# A nanobody against a Borreliaceae ParA family ATPase

The target, a ParA family ATPase from Borreliaceae: MDEKKPEIISVSNIKGGVGKSILTIIFSYILKNMGKKVLVIDFDPQNSLTSYFFKYVKSLSKNNVYALLKENPNFNLDKYLSKINENIYLIPSHPNLHLFNKENTSYKELFLKYRLKKTLPDYKFDYVIIDTSLI

The starting nanobody, numbered sequentially along its chain: EVQLVESGGGLVQAGGSLRLSCVASGITLSDYMTAWYRQPPGNERDWVATISRSYTDYADSVKGRFTVSRDNAKNTLYLQMNSLEPEDTATYYCWDSLTKIWGQGTLVTVSS

The predicted pose of the binder on its target:
Amino acid sequence: MDEKKPEIISVSNIKGGVGKSILTIIFSYILKNMGKKVLVIDFDPQNSLTSYFFKYVKSLSKNNVYALLKENPNFNLDKYLSKINENIYLIPSHPNLHLFNKENTSYKELFLKYRLKKTLPDYKFDYVIIDTSLI
Amino acid sequence: EVQLVESGGGLVQAGGSLRLSCVASGITLSDYMTAWYRQPPGNERDWVATISRSYTDYADSVKGRFTVSRDNAKNTLYLQMNSLEPEDTATYYCWDSLTKIWGQGTLVTVSS
């Protein structure tokens, strides 16, 4: 039996004022309309994606992507998931994300993927969209 | 260039109140997420509160006692601190999420 692996998509800032979080939101709703199950992860300390979906966020100060990065490898992903609708789930950001491993910004995204690798198959997401900042 | 200048710190007795201000120049605060942090003596900076266009949020240790707000006309961020405790003693900083610039800080000392 083949395990289901999500397609992982990173959306990064593009200089010149392009709204990356708007693109993430639009793409997540397109995927929802195609019947796909989508996890969106706000990996930007500006937390624009989290702000957009804030009414669905349950415990921002405790259950956010910064706290997730500090977990052990066998953590329970459930507490980090904010349900937007039947198809779209969010892991919210936190301002403290800018403090995590400042010298190795590229390692943050890799480390996030590593933390999720073991637990993601259990949740049967079709797509994971990581909304991140290069700066 | 972006500058953030905090003010309003001082000595206050436990149970008292203070209002901190952070005046911004070179950036429009209403467009971006801004935050208050504090650095207790001999410790690292801790997150205190966040304000964005759509929400505010607080660290558990200050929830219900502190209120963050913004005056867009004055481009000024506020932190209203009530029911102050000695553990709230720290240098308080405002922080801009776009440029990641810190202010110079304002010292709050809460005596028992």

All structures and binding effects here are computed; none are measured.

## Around target residues Q46 and P95

What is the expected affinity change when the binder takes T50→M, D57→N and S97→N? An increase. In CDR2, the longer, flexible M50 keeps threonine's contact with target P95 and also reaches N47, while N57 stays against target L60. In CDR3, residue 97 moves from target Q46 to P45. No single change can claim the gain, and all three enter the parent sequence.

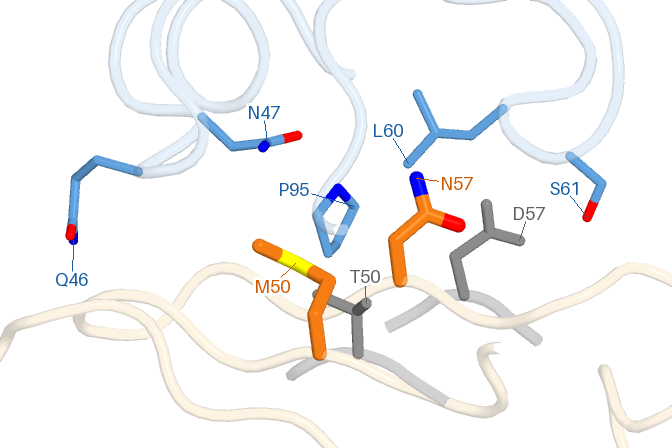
T50→M and D57→N near target N47, L60 and P95, with old side chains gray, new ones orange and target residues blue. Here and below, any dashes link polar atoms that lie close in one sampled model; the text counts only contacts that most of the models share.

How do D31→V, M33→F and N57→D affect affinity? Predicted affinity falls sharply, and no reliable pose emerges. In the parent's CDR1, D31 only grazes target Q46, but M33 lies against Q46 and P95 and hydrogen-bonds to Q46 through its backbone. A rigid ring may not fit there.

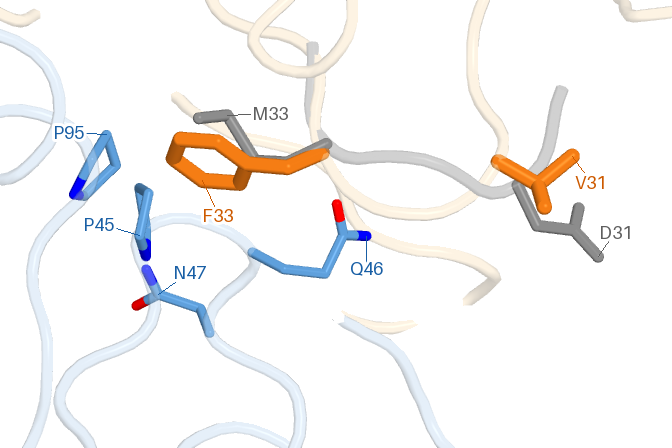
M33→F and D31→V laid onto the parent's pose, near target Q46 and P95.

Is weaker binding expected with S30→G, M50→T, N57→T and N97→S? Yes, weaker binding is predicted. Binder position 30 makes no lasting contact either way, and T57 still meets target L60. However, T50 loses target N47 and hardly reaches P95, while S97 returns to Q46. Undoing those two earlier changes plausibly explains the drop.

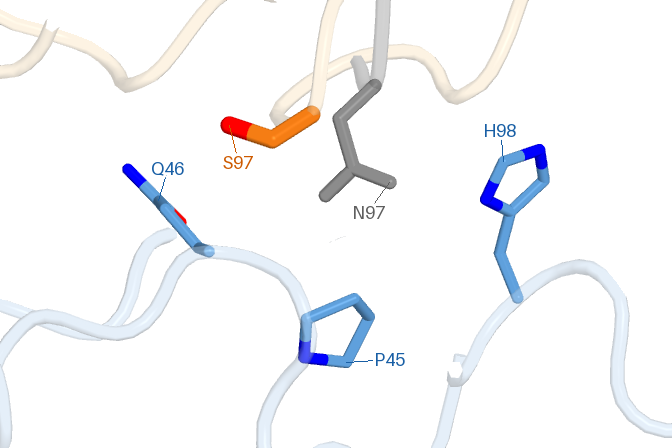
N97→S beside target P45, Q46 and H98.

## The CDR loops and the target surface from P45 to F54

Suppose we order a variant with Y32→F, Y55→Q and N97→H: is it expected to bind better or worse than the parent sequence? Much worse, by prediction, with no dependable pose. Binder Y32 lies against target K15 and Q46, Y55 against S51 and F54, and N97 against P45. Losing the aromatic face beside F54 is one possible cause.

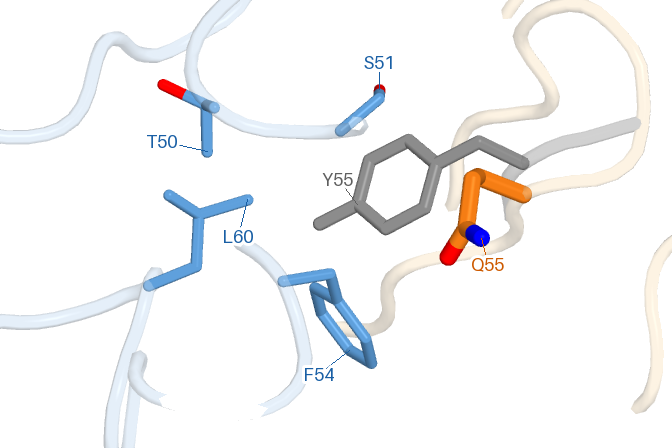
Y55→Q near target T50, S51, F54 and L60.

Can Y55→G with N97→S be regarded as beneficial? No, the pair is predicted to be highly detrimental. Glycine at binder position 55 gives up target S51 and F54, and S97 leaves P45 to brush Q46. Serine 97 also appears in an earlier, milder loss, so the missing ring probably matters.

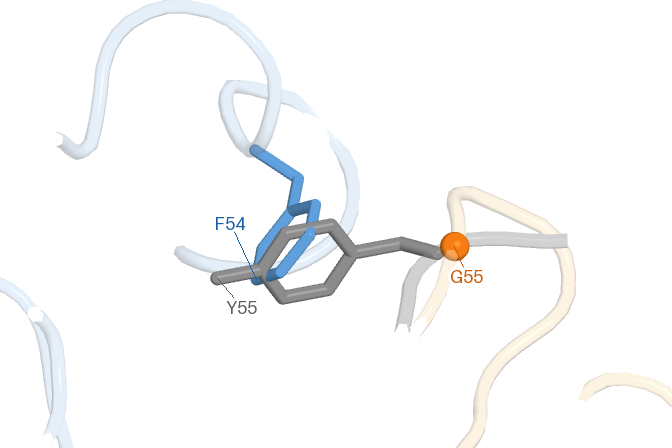
Y55→G near target F54, with the old binder laid onto the new pose.

Do D31→N, M33→A, M50→T and N97→S bring a gain in affinity? No, computed affinity drops steeply, and the pose becomes uncertain. The binder has held a pose with T50 and S97 before, so suspicion falls on CDR1, where alanine is probably too short to replace M33 against target Q46 and P95.

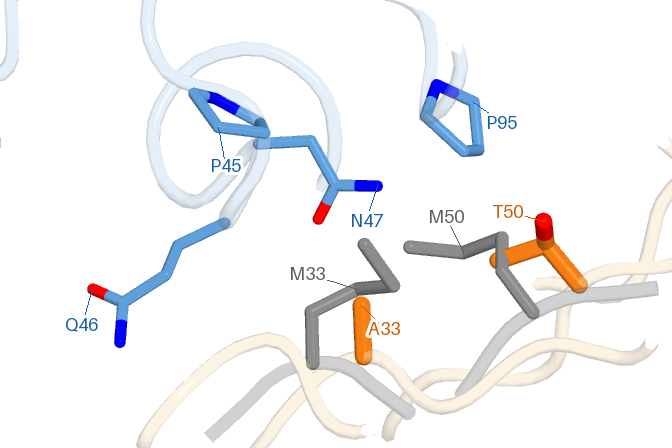
M33→A and M50→T near target Q46, N47 and P95.

What should happen to affinity with Y32→N and N57→G? It is predicted to rise. Binder N32 gives up tyrosine's contact with target K15 and only skims Q46, while G57 scarcely meets L60. These thinner contacts do not explain the gain. Both changes join the parent sequence.

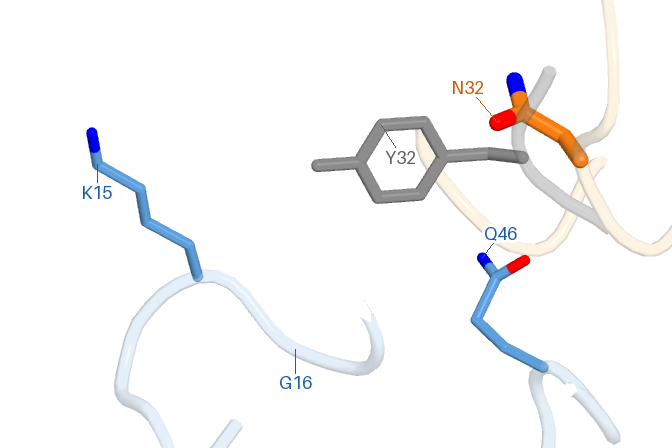
Y32→N beside target K15, G16 and Q46.

What is the effect of N32→Y with M33→A? Modelled affinity decreases greatly, and the binder finds no convincing pose. Y32, replacing an asparagine in slight contact with target Q46, is compatible with a pose in earlier designs. The likelier cause is shortening M33, which here touches target P45, Q46 and P95.

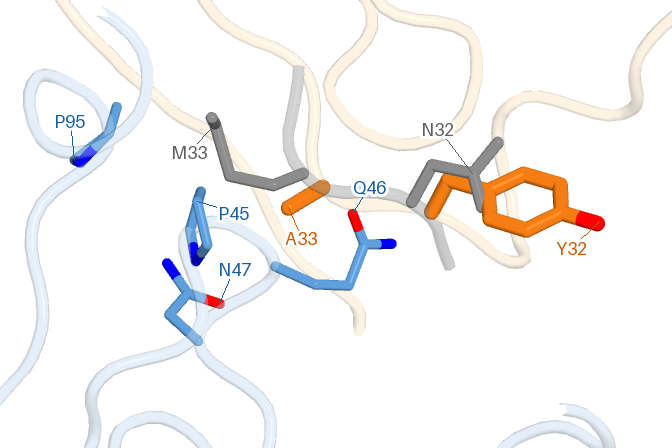
M33→A and N32→Y near target P45, Q46 and P95.

## CDR2 and the target loop around L60

Would we expect G57→N and Y58→W to weaken binding? No, comparable binding is expected. Binder N57 regains fuller contact with target L60, and residue 58 goes from grazing target S61 to a backbone hydrogen bond with it. The added contacts bring no clear benefit, and the parent sequence stays.

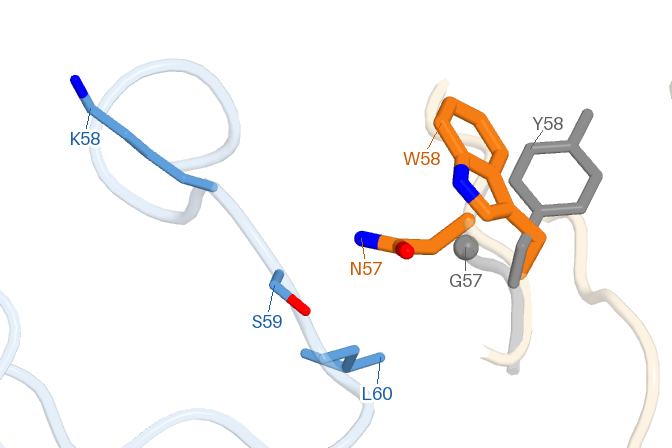
G57→N and Y58→W near target K58, S59 and L60.

Is a variant with M33→R, Y55→W, G57→R and L98→F expected to bind better or worse? Far worse, the prediction says, and the pose shifts. Binder R33 hydrogen-bonds to target Q46 and N47 but loses methionine's contacts with P45 and P95. R57 reaches target S51 and F54, while W55 loses F54 and L60 and only skims S51. F98 drops leucine's faint contact with target Q46. The long, charged arginines may be displacing useful nonpolar contacts.

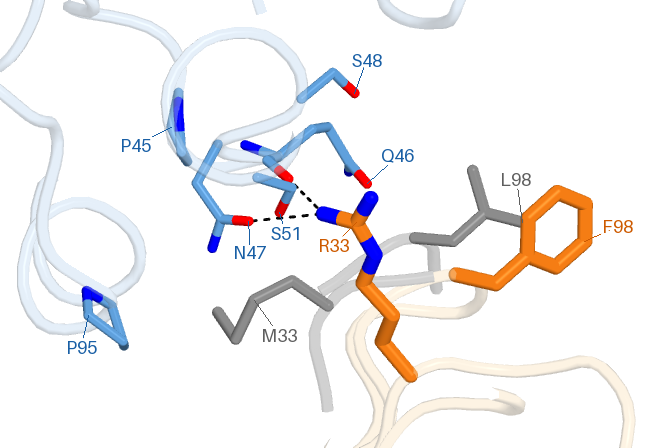
M33→R and L98→F near target P45, Q46, N47 and P95.

Are Y55→W, G57→N, Y58→W and A59→D beneficial together? Yes, they are predicted to be. The broader ring of W55 covers target T50 as well as tyrosine's partners S51, F54 and L60. Binder D59 hydrogen-bonds to target S61, where alanine had no lasting contact. N57 rests against target L60, and W58 only brushes S61. Those two are neutral as a pair, which points toward W55, D59 or both. All four pass into the parent sequence.

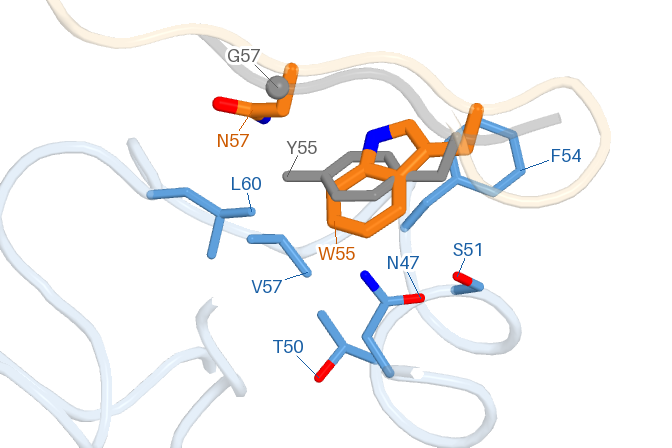
Y55→W and G57→N near target T50, S51, F54 and L60.

## CDR2 and CDR3 across the interface

Is W55→Y with N97→G a gain in affinity? No, it is a large predicted loss. Binder Y55 keeps target S51 and F54 but lets go of T50 and L60. G97 trades contact with target P45 for a backbone hydrogen bond to Q46. Either the smaller ring or a more flexible CDR3 could be responsible.

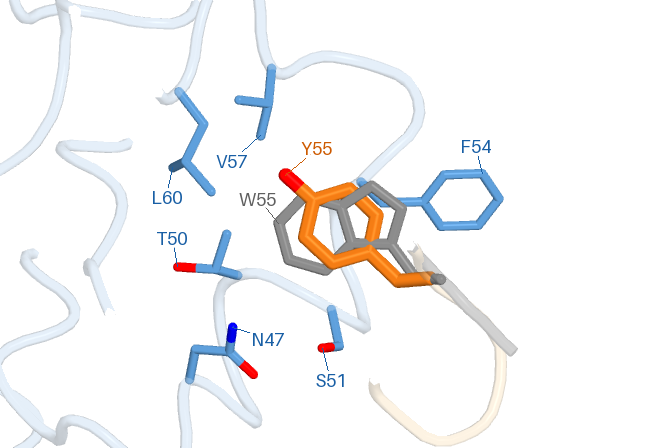
W55→Y near target T50, S51, F54 and L60.

What affinity change do we expect from S52→L, W95→G and N97→D? A large decrease, with no trustworthy pose. Leucine cannot make binder S52's side-chain hydrogen bond to target N47, glycine removes W95's ring from target H98, and aspartate puts a charge where N97 meets target P45. Any of these could contribute.

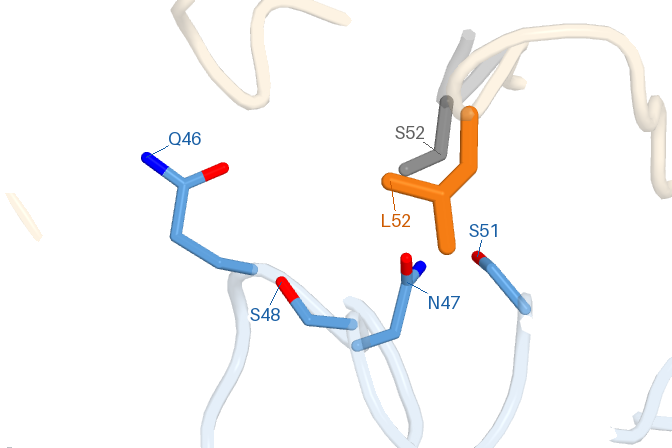
S52→L laid onto the parent's pose, near target Q46, N47 and S51.

How do N57→T and N97→G affect the binder? Predicted affinity decreases markedly. Binder T57 keeps target L60 and adds F54, but G97 again exchanges P45 for a backbone bond to Q46, and binder M33 loses its contact with Q46. The steep loss shared with the other G97 variant suggests that glycine is costly here, though it never changes alone.

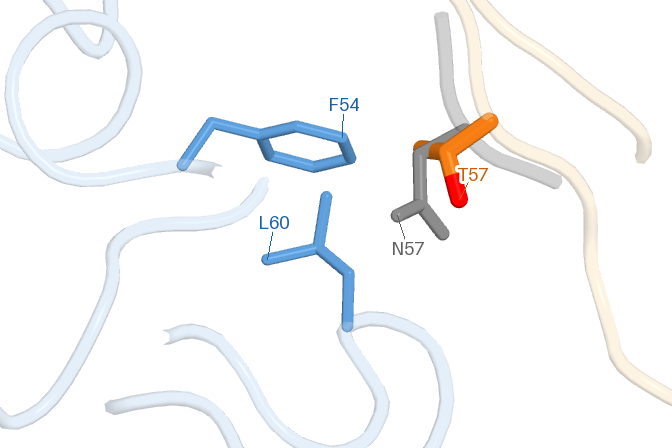
N57→T beside target F54 and L60.

Is weaker binding expected from M33→F, S52→N, N57→F and W95→R? Yes, far weaker binding is predicted, and no pose is credible. In the parent, these binder positions meet target Q46 and P95, N47, L60, and H98, respectively. The first three gain bulk and may crowd the interface, while the fourth swaps an aromatic face for a charge.

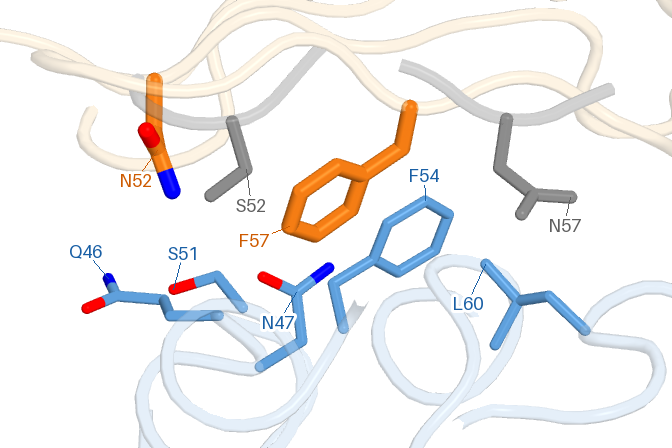
N57→F and S52→N near target N47, F54 and L60.

## What the target asks of a binder

The best design comes from the step combining Y55→W, G57→N, Y58→W and A59→D. It also carries Y32→N, T50→M and S97→N, and is predicted to bind far better than the start, with a confidently modelled interface.

Its sequence: EVQLVESGGGLVQAGGSLRLSCVASGITLSDNMTAWYRQPPGNERDWVAMISRSWTNWDDSVKGRFTVSRDNAKNTLYLQMNSLEPEDTATYYCWDNLTKIWGQGTLVTVSS

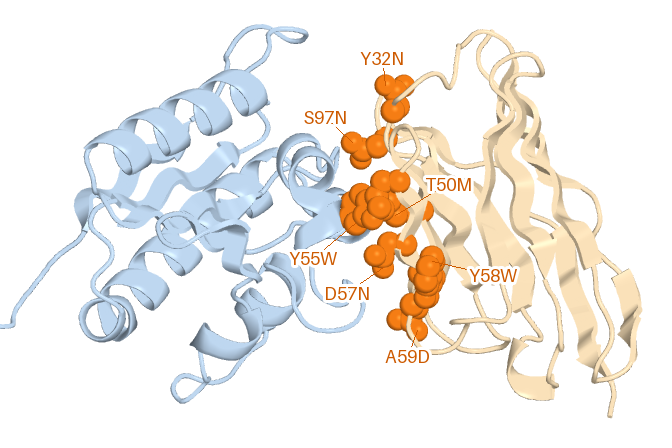
The final complex, with the target pale blue, the binder pale orange and side chains that differ from the start as orange spheres.

The predictions favor flexible, nonpolar methionines at binder positions 33 and 50 against target P95, and a large aromatic at 55 across target T50, S51, F54 and L60. They favor small polar groups nearby: binder S52 bonding to target N47, N97 beside P45, and D59 and D60 engaging target S61 and S59. Binder position 57, beside target L60, accepts asparagine or glycine.

The framework contributes too. Binder Y37 hydrogen-bonds to target N96 and H98, W47 lies against H94 and P95, and W102 joins CDR3's W95 against H98.

The predictions argue against replacing binder M33 with alanine, phenylalanine or arginine, removing the rings at 55 or 95, enlarging S52, or putting glycine at 97. Every step makes several changes at once, so these preferences remain inferences.